Antibody Fv edits against a Smr domain-containing protein

The target is a Smr domain-containing protein from Eubacteriales: MINRMDRVKRYGLDLSVDIHGMRAYAARCLLVQLLPLAARDRDAKVLIVIHGFHSGTVLRDMVRKELKSPFIKERRPGMTDGQTILVLNKKKQGPYL

The starting Fv, with each chain numbered sequentially, is: VH: EVQLVESGGGLVQPKGSLKLSCAASGFTFSDHSMNWVRQAPGKGLEWVARIMIKDDGSVTYYADSVKDRFTISRDDSQSMLYLQMNNLKTEDTAMYYCVRGDFDYWGQGTSVTVSS VL: DIQMTQSPASLSASVGETVTITCRASGNIGINLAWFQQKQGKSPQLLVYNTDTLADGVPSRFSGSGSGTQYSLKINSLQPEDFGSYYCQHPNPSSSTFGGGTKLEIK

Predicted starting complex, target first:
Amino acid sequence: MINRMDRVKRYGLDLSVDIHGMRAYAARCLLVQLLPLAARDRDAKVLIVIHGFHSGTVLRDMVRKELKSPFIKERRPGMTDGQTILVLNKKKQGPYL
Amino acid sequence: EVQLVESGGGLVQPKGSLKLSCAASGFTFSDHSMNWVRQAPGKGLEWVARIMIKDDGSVTYYADSVKDRFTISRDDSQSMLYLQMNNLKTEDTAMYYCVRGDFDYWGQGTSVTVSS
Amino acid sequence: DIQMTQSPASLSASVGETVTITCRASGNIGINLAWFQQKQGKSPQLLVYNTDTLADGVPSRFSGSGSGTQYSLKINSLQPEDFGSYYCQHPNPSSSTFGGGTKLEIK
Repeated sequence: MINRMDRVKRYGLDLSVDIHGMRAYAARCLLVQLLPLAARDRDAKVLIVIHGFHSGTVLRDMVRKELKSPFIKERRPGMTDGQTILVLNKKKQGPYL
Repeated sequence: EVQLVESGGGLVQPKGSLKLSCAASGFTFSDHSMNWVRQAPGKGLEWVARIMIKDDGSVTYYADSVKDRFTISRDDSQSMLYLQMNNLKTEDTAMYYCVRGDFDYWGQGTSVTVSS
Repeated sequence: DIQMTQSPASLSASVGETVTITCRASGNIGINLAWFQQKQGKSPQLLVYNTDTLADGVPSRFSGSGSGTQYSLKINSLQPEDFGSYYCQHPNPSSSTFGGGTKLEIK
């Protein structure tokens, strides 16, 4: 269930993860496991979540409104409706990693 | 099927006003930000304005070329997007497209000609 | 605001050839680059978004790439239906910017 790290890419210093087409539970599990790793990353300041928008808002609402993590400092709308920016909390690199 | 149908274009004199409309159907309109994009005859694409969804505060943004002359607005209950264009200039002559927030769906456009 | 410089402005090529269209941003735009195709007399259609993700129904002979400030659209094995105009775009909520366009013509 958590071996979908093939969906993670680097664009310059930013990390992105493409969760579009995933079921909401699986996408949530991926993000919960990815966020501490992203927060530990030397260069990344944000995680760009590509959730799409084409077939509904379930993933967007999960990312923007429902997901809880100590590794999220702030949530911003992305450059498009199908994207959300999670500003990483870099000071939360404790024993969870 | 997603559909975006623009209307309200036409011929208008400089310094005149015109209001464009876009009727949206086939999707939940209130979940999407919306844009106007224009294309002058024989020219490239120019983004004009954007309006965000209610959850993002319904914030509006404008290209510098139209700021203070154009007003974008929406009516989520009727699934309508609007562009009020005031103090029109010949440079505003273009095809005007209604465009969904991810730029994935475009209307067929409505033509505006500003002629002195 | 970010400025997008697209090149070339026009390009002639034969069916079966591979072409590359480039777009340069005046500042770092990361993943946030899209490509559009516009055939004469039609509305633009989204080809690529998020730099390298093909829109639904777009043939795999199209590919996007790039990072930072340099981006490319590659069209392998050109087909007759590929001729038309192409635009890059930086989709920024506050100031979306299109490139100047590339007219791809049959040689």

All structures and binding effects here come from structure prediction, and none from a laboratory test.

1. Heavy-chain D56N likely leaves binding on par with the template, meaning the best design so far, here the starting Fv. In CDR-H2, Asp56 forms a salt bridge with the target's Arg64, whereas neutral Asn only grazes Arg64 and Pro77. Heavy-chain Asp102 also picks up packing against the target's Thr80. The salt bridge seems to be worth little, and the template keeps Asp.

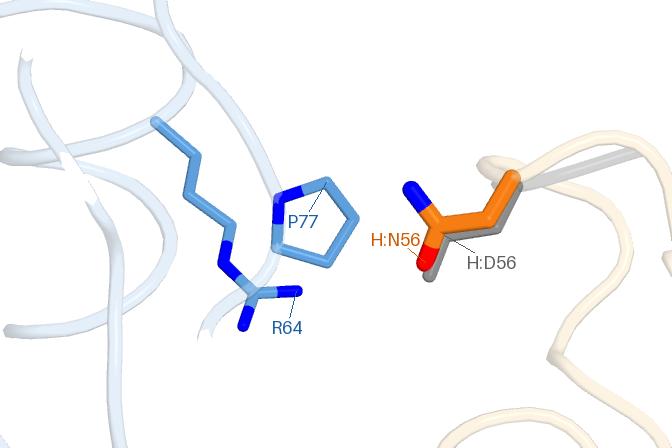
Heavy-chain D56N beside the target's Arg64 and Pro77, with the old side chain gray, the new one orange and target residues blue, as in all the close-ups. The close-ups each come from a single predicted structure, whose polar contacts are dashed; the text counts only contacts that most of the models share.

2. The heavy-chain H32Q variant and the template are predicted to bind about equally well. His32 in CDR-H1 makes only glancing contact with the target's Phe53 and Asp81, while the more flexible Gln settles against Phe53. That closer fit brings no clear benefit, so His stays.

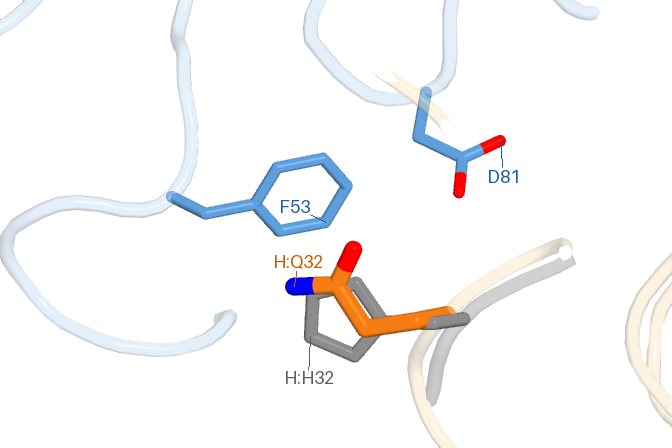
Heavy-chain H32Q with the target's Phe53 and Asp81.

3. For light-chain I31T+D52K, the computed result is much weaker binding. In the template, both residues engage the target's Tyr11: Ile31 in CDR-L1 packs against it, and Asp52 in CDR-L2 hydrogen-bonds to it. Thr offers less nonpolar surface, and Lys replaces a short hydrogen-bond acceptor with a long cation. The variant has no reliable pose, and either edit could be responsible. Neither is kept.

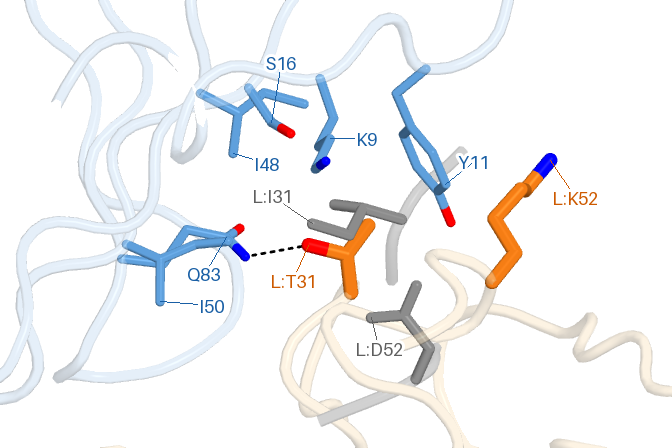
Light-chain I31T+D52K among target residues including Lys9, Tyr11, Ile48 and Ile50.

4. With light-chain I31F, predicted binding drops sharply. Phe is hydrophobic like the Ile it replaces, yet the model can no longer place the Fv with confidence. My inference is that the space beside the target's Tyr11 suits the particular size and branched shape of Ile, and that hydrophobicity alone is not enough. Ile31 stays.

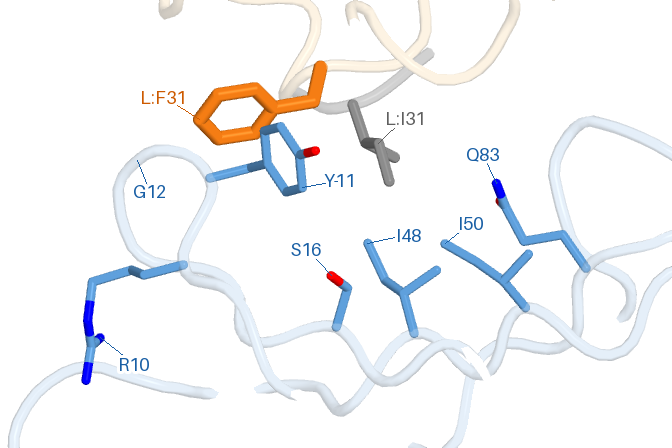
Light-chain I31F laid onto the template's pose, near the target's Tyr11, Ile48 and Ile50.

5. Heavy-chain G101K likely makes a far poorer binder than the template. Gly101 in CDR-H3 just brushes the target's Asp81, so a Lys might look like a ready salt-bridge partner, but no dependable pose emerges. This very short loop may lack room for a long side chain, or it may need the backbone freedom of Gly. The edit is discarded.

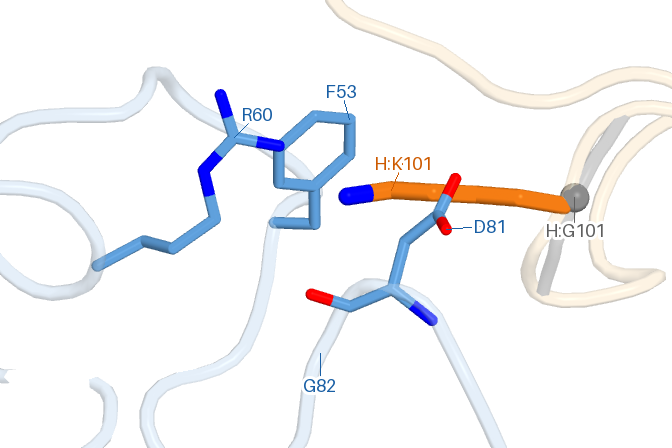
Heavy-chain G101K laid onto the template's pose, with the target's Phe53, Arg60, Asp81 and Gly82.

6. The variant with heavy-chain D102R + light-chain I31K is expected to bind much more weakly than the template. Asp102 in CDR-H3 packs against the target's Asp81 and hydrogen-bonds to the backbone of Asp81 and Gly82, despite the like charge nearby. Arg removes that repulsion but cannot accept hydrogen bonds as a carboxylate does. Meanwhile, Lys31 puts a charge where Ile meets the target's Tyr11. The pose is uncertain and the effects cannot be separated, so both edits are dropped.

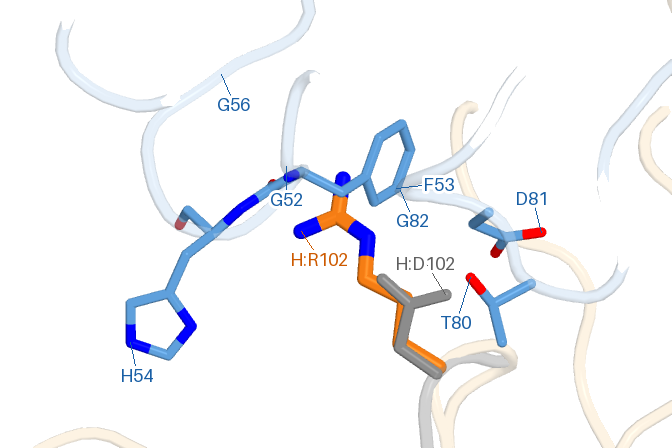
Heavy-chain D102R laid onto the template's pose, near the target's Phe53, Thr80, Asp81 and Gly82.

7. Light-chain D52Y gives much weaker computed binding, with no trustworthy pose. This time the Asp that hydrogen-bonds to the target's Tyr11 is replaced on its own. Both Tyr here and Lys in design 3 are larger and lack the carboxylate, which suggests that a compact acidic residue suits this spot near the target's Tyr11 and Lys9. The template keeps Asp52.

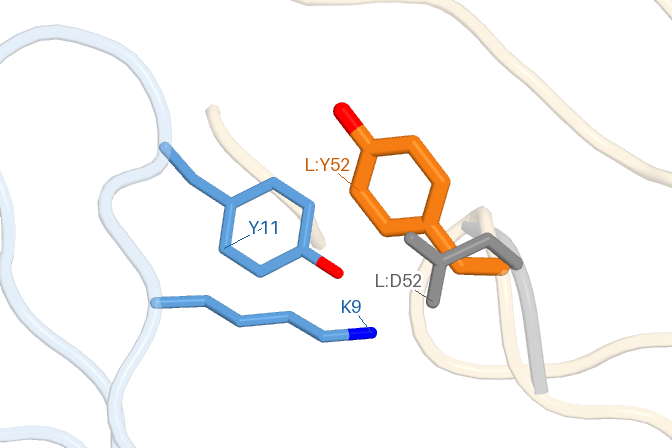
Light-chain D52Y laid onto the template's pose, next to the target's Lys9 and Tyr11.

8. With light-chain T51W+N92G, predicted binding rises substantially. Thr51 in CDR-L2 packs only on the target's Tyr11, while the broad Trp ring lies against both Tyr11 and Lys9. In CDR-L3, replacing Asn92 with Gly gives up most of its contact with the target's Met79.

The light-chain framework also joins in: Ser67 and Gly68 make backbone hydrogen bonds to Tyr11, and Tyr71 packs against it. Heavy-chain Asp56 loses its salt bridge to the target's Arg64. Fuller enclosure of Tyr11 is a plausible source of the gain, although neither edit can be credited alone. This design becomes the template.

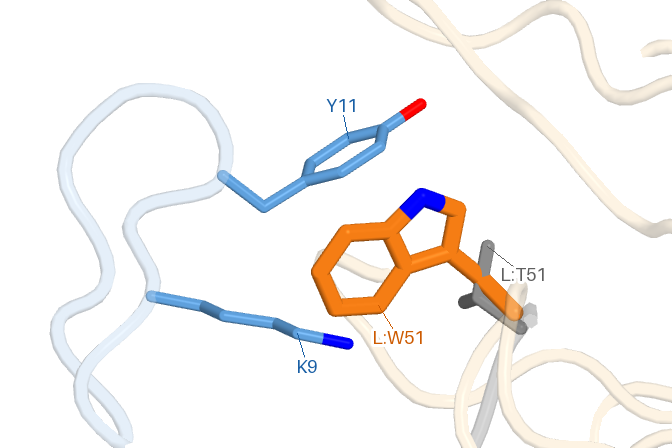
Light-chain T51W with the target's Lys9 and Tyr11.

9. Light-chain P93K likely makes a better binder than the template. Pro93 in CDR-L3 rests on the target's Met79, which Lys hardly reaches. In addition, heavy-chain Asp55 loses its salt bridge to the target's Lys65, and heavy-chain Asp102 stops packing on the target's Phe53. These contact changes do not explain the improvement, though removing Pro might let the loop relax. Lys93 is carried into the new template.

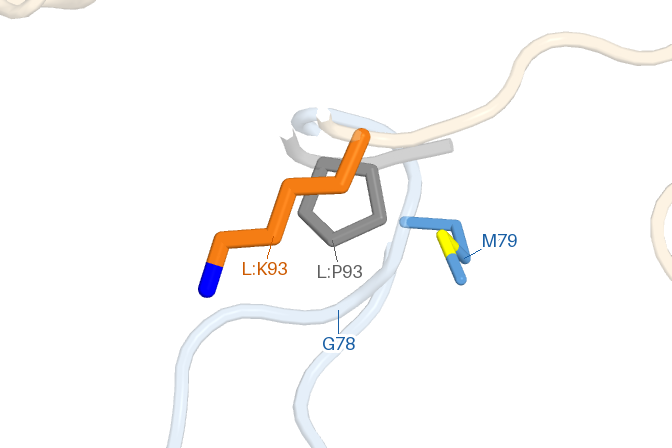
Light-chain P93K beside the target's Gly78 and Met79.

10. The light-chain G92Y variant is predicted to bind more weakly than the template. Gly92 makes minimal contact with the target's Met79, and Tyr packs against it. Aromatic rings often pair well with methionine, so the added contact does not account for the loss. The loop may simply fit best with the flexibility of Gly, which stays.

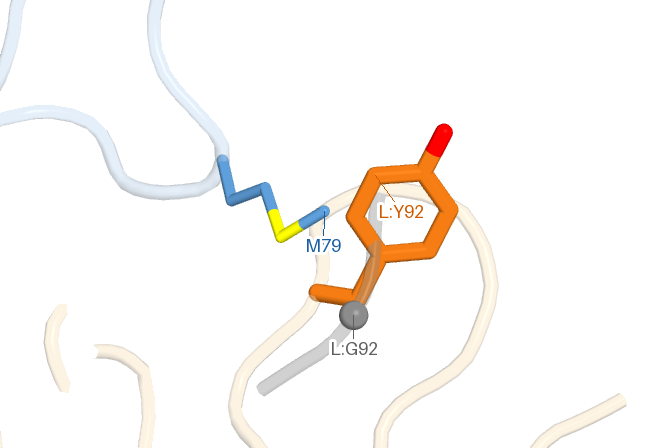
Light-chain G92Y with the target's Met79.

11. The computed outcome for light-chain G30A+P91Y is far weaker binding. Gly30 in CDR-L1 sits at the edge of contact with the target's Tyr11 and Asp14, and Pro91 in CDR-L3 packs on the target's Thr80. Both edits add bulk and change backbone preferences, so either could disturb the fit. With no credible pose to inspect, I cannot say which does. Neither goes forward.

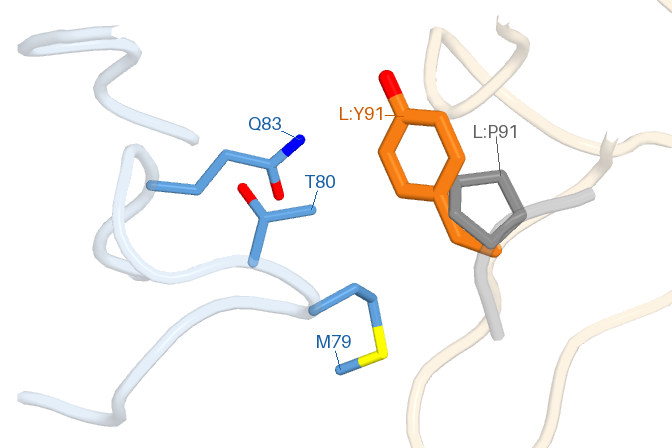
Light-chain P91Y near the target's Met79, Thr80 and Gln83.

12. With light-chain N32T, expected binding falls a long way. Asn32 in CDR-L1 packs on the target's Met79 and hydrogen-bonds to its Gln83, whereas Thr retains only the packing. Heavy-chain Asp102 also loses its packing and backbone hydrogen bond with the target's Asp81. There are gains, as light-chain Ile31 packs on the target's Ile50 and light-chain Lys93 forms a backbone-to-backbone hydrogen bond with Met79, but they apparently do not compensate. The Asn amide seems to help align this region, and it is retained.

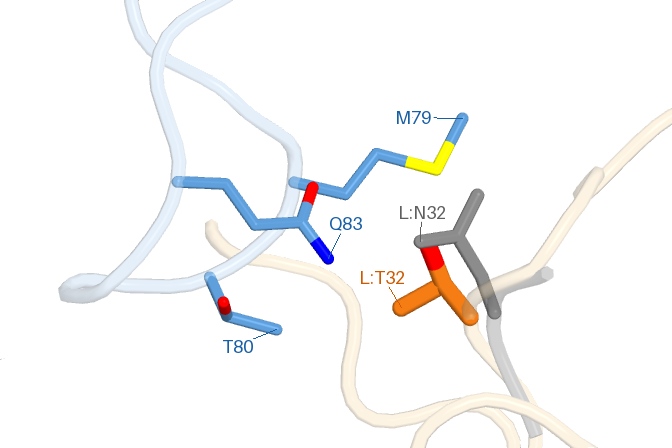
Light-chain N32T with the target's Met79, Thr80 and Gln83.

13. Light-chain N50D is likely a far poorer binder than the template. Both Asn and Asp at this CDR-L2 position pack on the target's Ile50 and hydrogen-bond to its Gln83, and heavy-chain Asp102 even regains contact with the target's Phe53. The contacts alone leave the drop unexplained. One possibility is the cost of burying a negative charge against hydrophobic Ile50, which the neutral amide avoids. Asn50 stays.

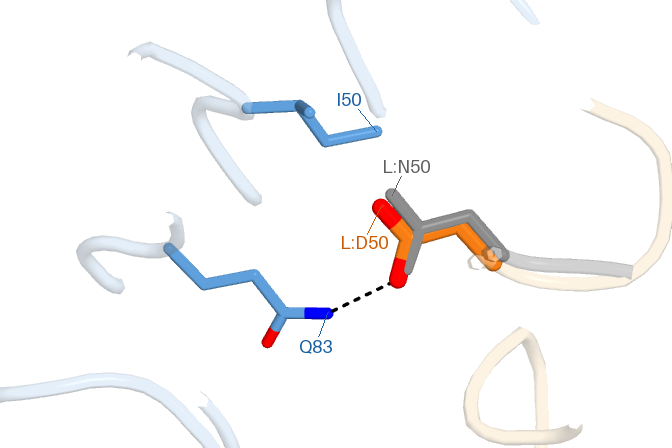
Light-chain N50D beside the target's Ile50 and Gln83.

14. Against the template, the variant with heavy-chain I53Y + light-chain W51I is predicted to bind far less tightly. Ile53 in CDR-H2 has no consistent target contact, while Tyr packs on the target's Arg60 and Asp81 and hydrogen-bonds to Arg64. On the light chain, Ile51 still meets the target's Tyr11 but loses the contact Trp makes with Lys9.

Elsewhere, light-chain Asp52 stops packing on Lys9, light-chain Ser67 loses its hydrogen bond to Tyr11, and light-chain Ile31 trades the target's Ile48 for Ile50. Heavy-chain Asp102 gains packing on the target's Phe53. The pattern suggests that Trp51 supports the contacts around Lys9 and Tyr11, but Tyr53 could also be doing harm. Both edits are set aside.

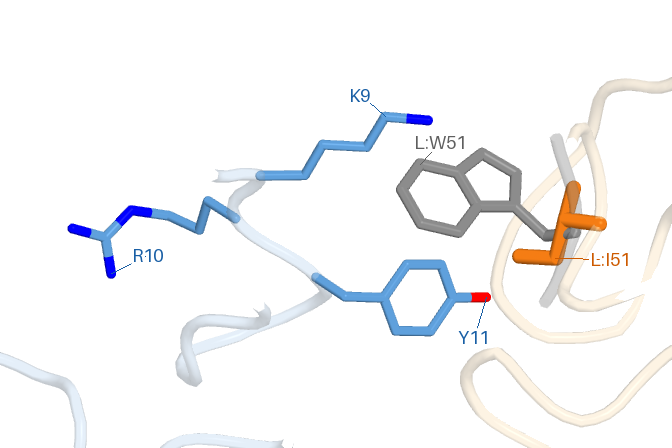
Light-chain W51I with the target's Lys9, Arg10 and Tyr11.

15. Light-chain G92F comes out with weaker computed binding. Like Tyr in design 10, Phe packs on the target's Met79 where Gly scarcely reaches, and this time light-chain Asp52 also loses its packing on the target's Lys9. Since both rings fare worse, the Tyr hydroxyl is unlikely to be the problem. Bulk or lost backbone freedom fits both results, and Gly92 remains.

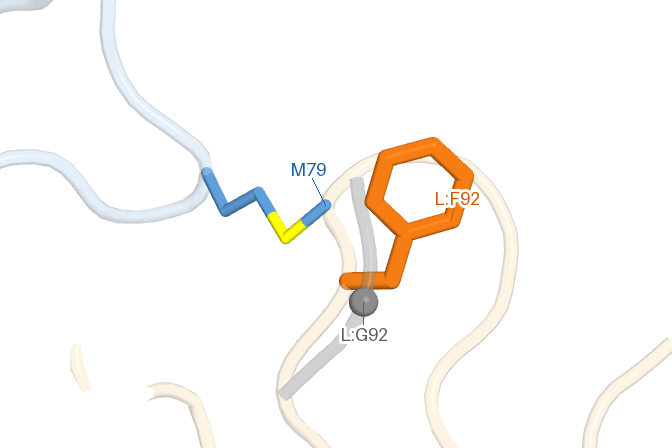
Light-chain G92F against the target's Met79.

16. With heavy-chain D102H + light-chain W51E, predicted binding goes down steeply, and the Fv has no well-defined placement. His replaces the carboxylate that hydrogen-bonds to the backbone of the target's Asp81 and Gly82, along with packing on Thr80 and Asp81. Glu could in principle pair with the target's Lys9, but it lacks the flat surface that Trp lays over Lys9 and Tyr11. Either substitution might be enough to cause the loss, and neither is adopted.

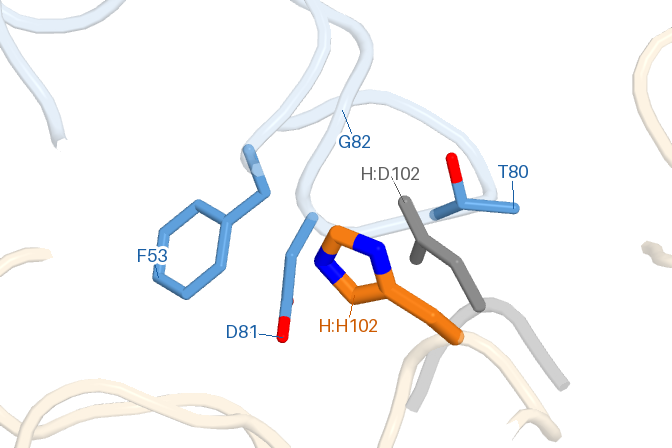
Heavy-chain D102H near the target's Phe53, Thr80, Asp81 and Gly82.

17. Light-chain T53I is likely a better binder than the template. Thr53 in CDR-L2 only skims the target's Lys9 and Asp18, while Ile packs against Asp18 and Ile50. Ile keeps the branched shape of Thr but is longer and entirely nonpolar, so it probably covers the hydrophobic surface at Ile50 more fully. This design becomes the template.

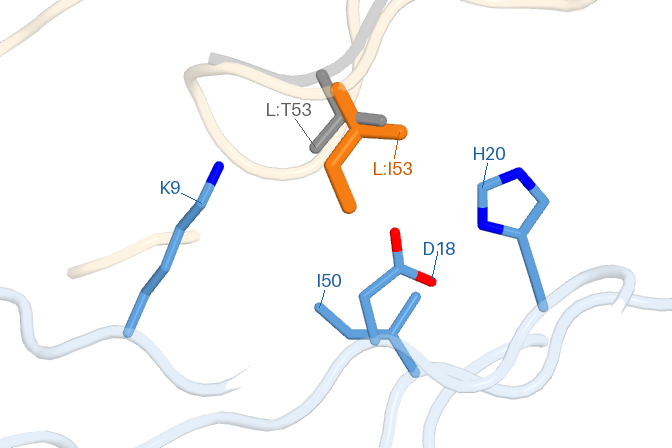
Light-chain T53I with the target's Lys9, Asp18, His20 and Ile50.

18. The light-chain N32I variant is expected to bind much more weakly than the template, and its pose is unreliable. Ile might suit the target's Met79, but its side chain cannot replace the hydrogen bond from Asn32 to the target's Gln83. Like Thr in design 12, it lacks the amide and branches close to the backbone, and either feature could explain both losses. Asn32 is kept.

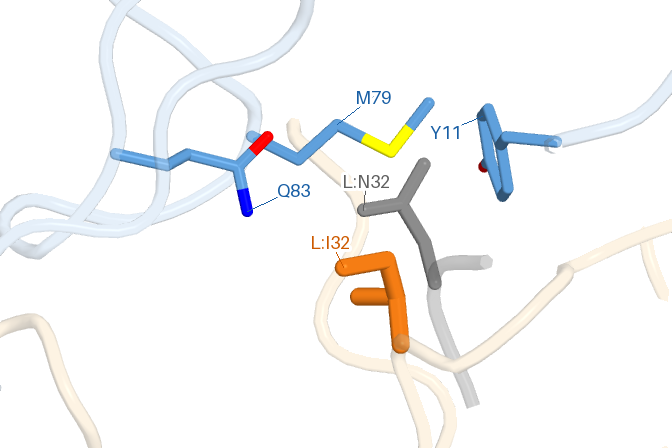
Light-chain N32I near the target's Tyr11, Met79 and Gln83.

The best design overall is design 17, which carries light-chain T51W+T53I+N92G+P93K and an unchanged heavy chain. It is predicted to bind far better than the starting Fv, with a confidently modelled interface.

Its sequence is: VH: EVQLVESGGGLVQPKGSLKLSCAASGFTFSDHSMNWVRQAPGKGLEWVARIMIKDDGSVTYYADSVKDRFTISRDDSQSMLYLQMNNLKTEDTAMYYCVRGDFDYWGQGTSVTVSS VL: DIQMTQSPASLSASVGETVTITCRASGNIGINLAWFQQKQGKSPQLLVYNWDILADGVPSRFSGSGSGTQYSLKINSLQPEDFGSYYCQHPGKSSSTFGGGTKLEIK

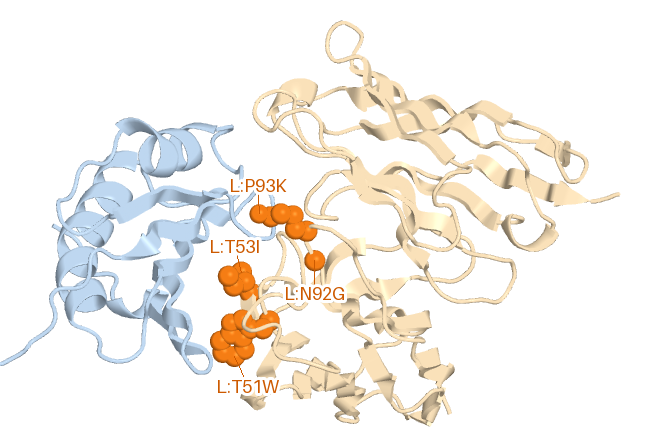
The final complex, with the target pale blue, the binder pale orange and the side chains that differ from the start shown as orange spheres.

On the target's strand surface around Lys9, Tyr11, Ile48 and Ile50, the predictions favor close coverage by the light chain. That means a branched aliphatic Ile31 against Tyr11 and Ile48, a broad aromatic Trp51 over Lys9 and Tyr11, and a nonpolar Ile53 against Asp18 and Ile50. Light-chain Asp52 supplies a compact acid that forms a salt bridge with Lys9 in the final model, and framework residues Ser67, Gly68 and Tyr71 help enclose Tyr11.

Along the target's Met79 to Gln83 stretch, the predictions favor small polar partners. Neutral amides at light-chain Asn32 and Asn50 hydrogen-bond to Gln83, and light-chain Pro91 rests on Thr80. Heavy-chain Ser33 hydrogen-bonds to Asp81, and heavy-chain Asp102 to the backbone of Asp81 and Gly82, though Asp102 is only ever replaced alongside another edit. Nearby, the preferred design has Gly at heavy-chain 101 and light-chain 92, and Lys rather than Pro at light-chain 93. Heavy-chain Asp31 engages the target's Thr57 and Arg60, heavy-chain His32 its Phe53, and light-chain Asp56 its His54, while the CDR-H2 salt bridges appear dispensable.

The predictions argue against aromatic rings at light-chain 31, 52 or 92, Thr or Ile at light-chain 32, an acid at light-chain 50, and Lys at heavy-chain 101. Extra packing on the target's Met79 and charges that merely look complementary go unrewarded in these models. What they favor is a snug cover over the Tyr11 and Ile50 surface, with the hydrogen bonds to Asp81, Gly82 and Gln83 left intact.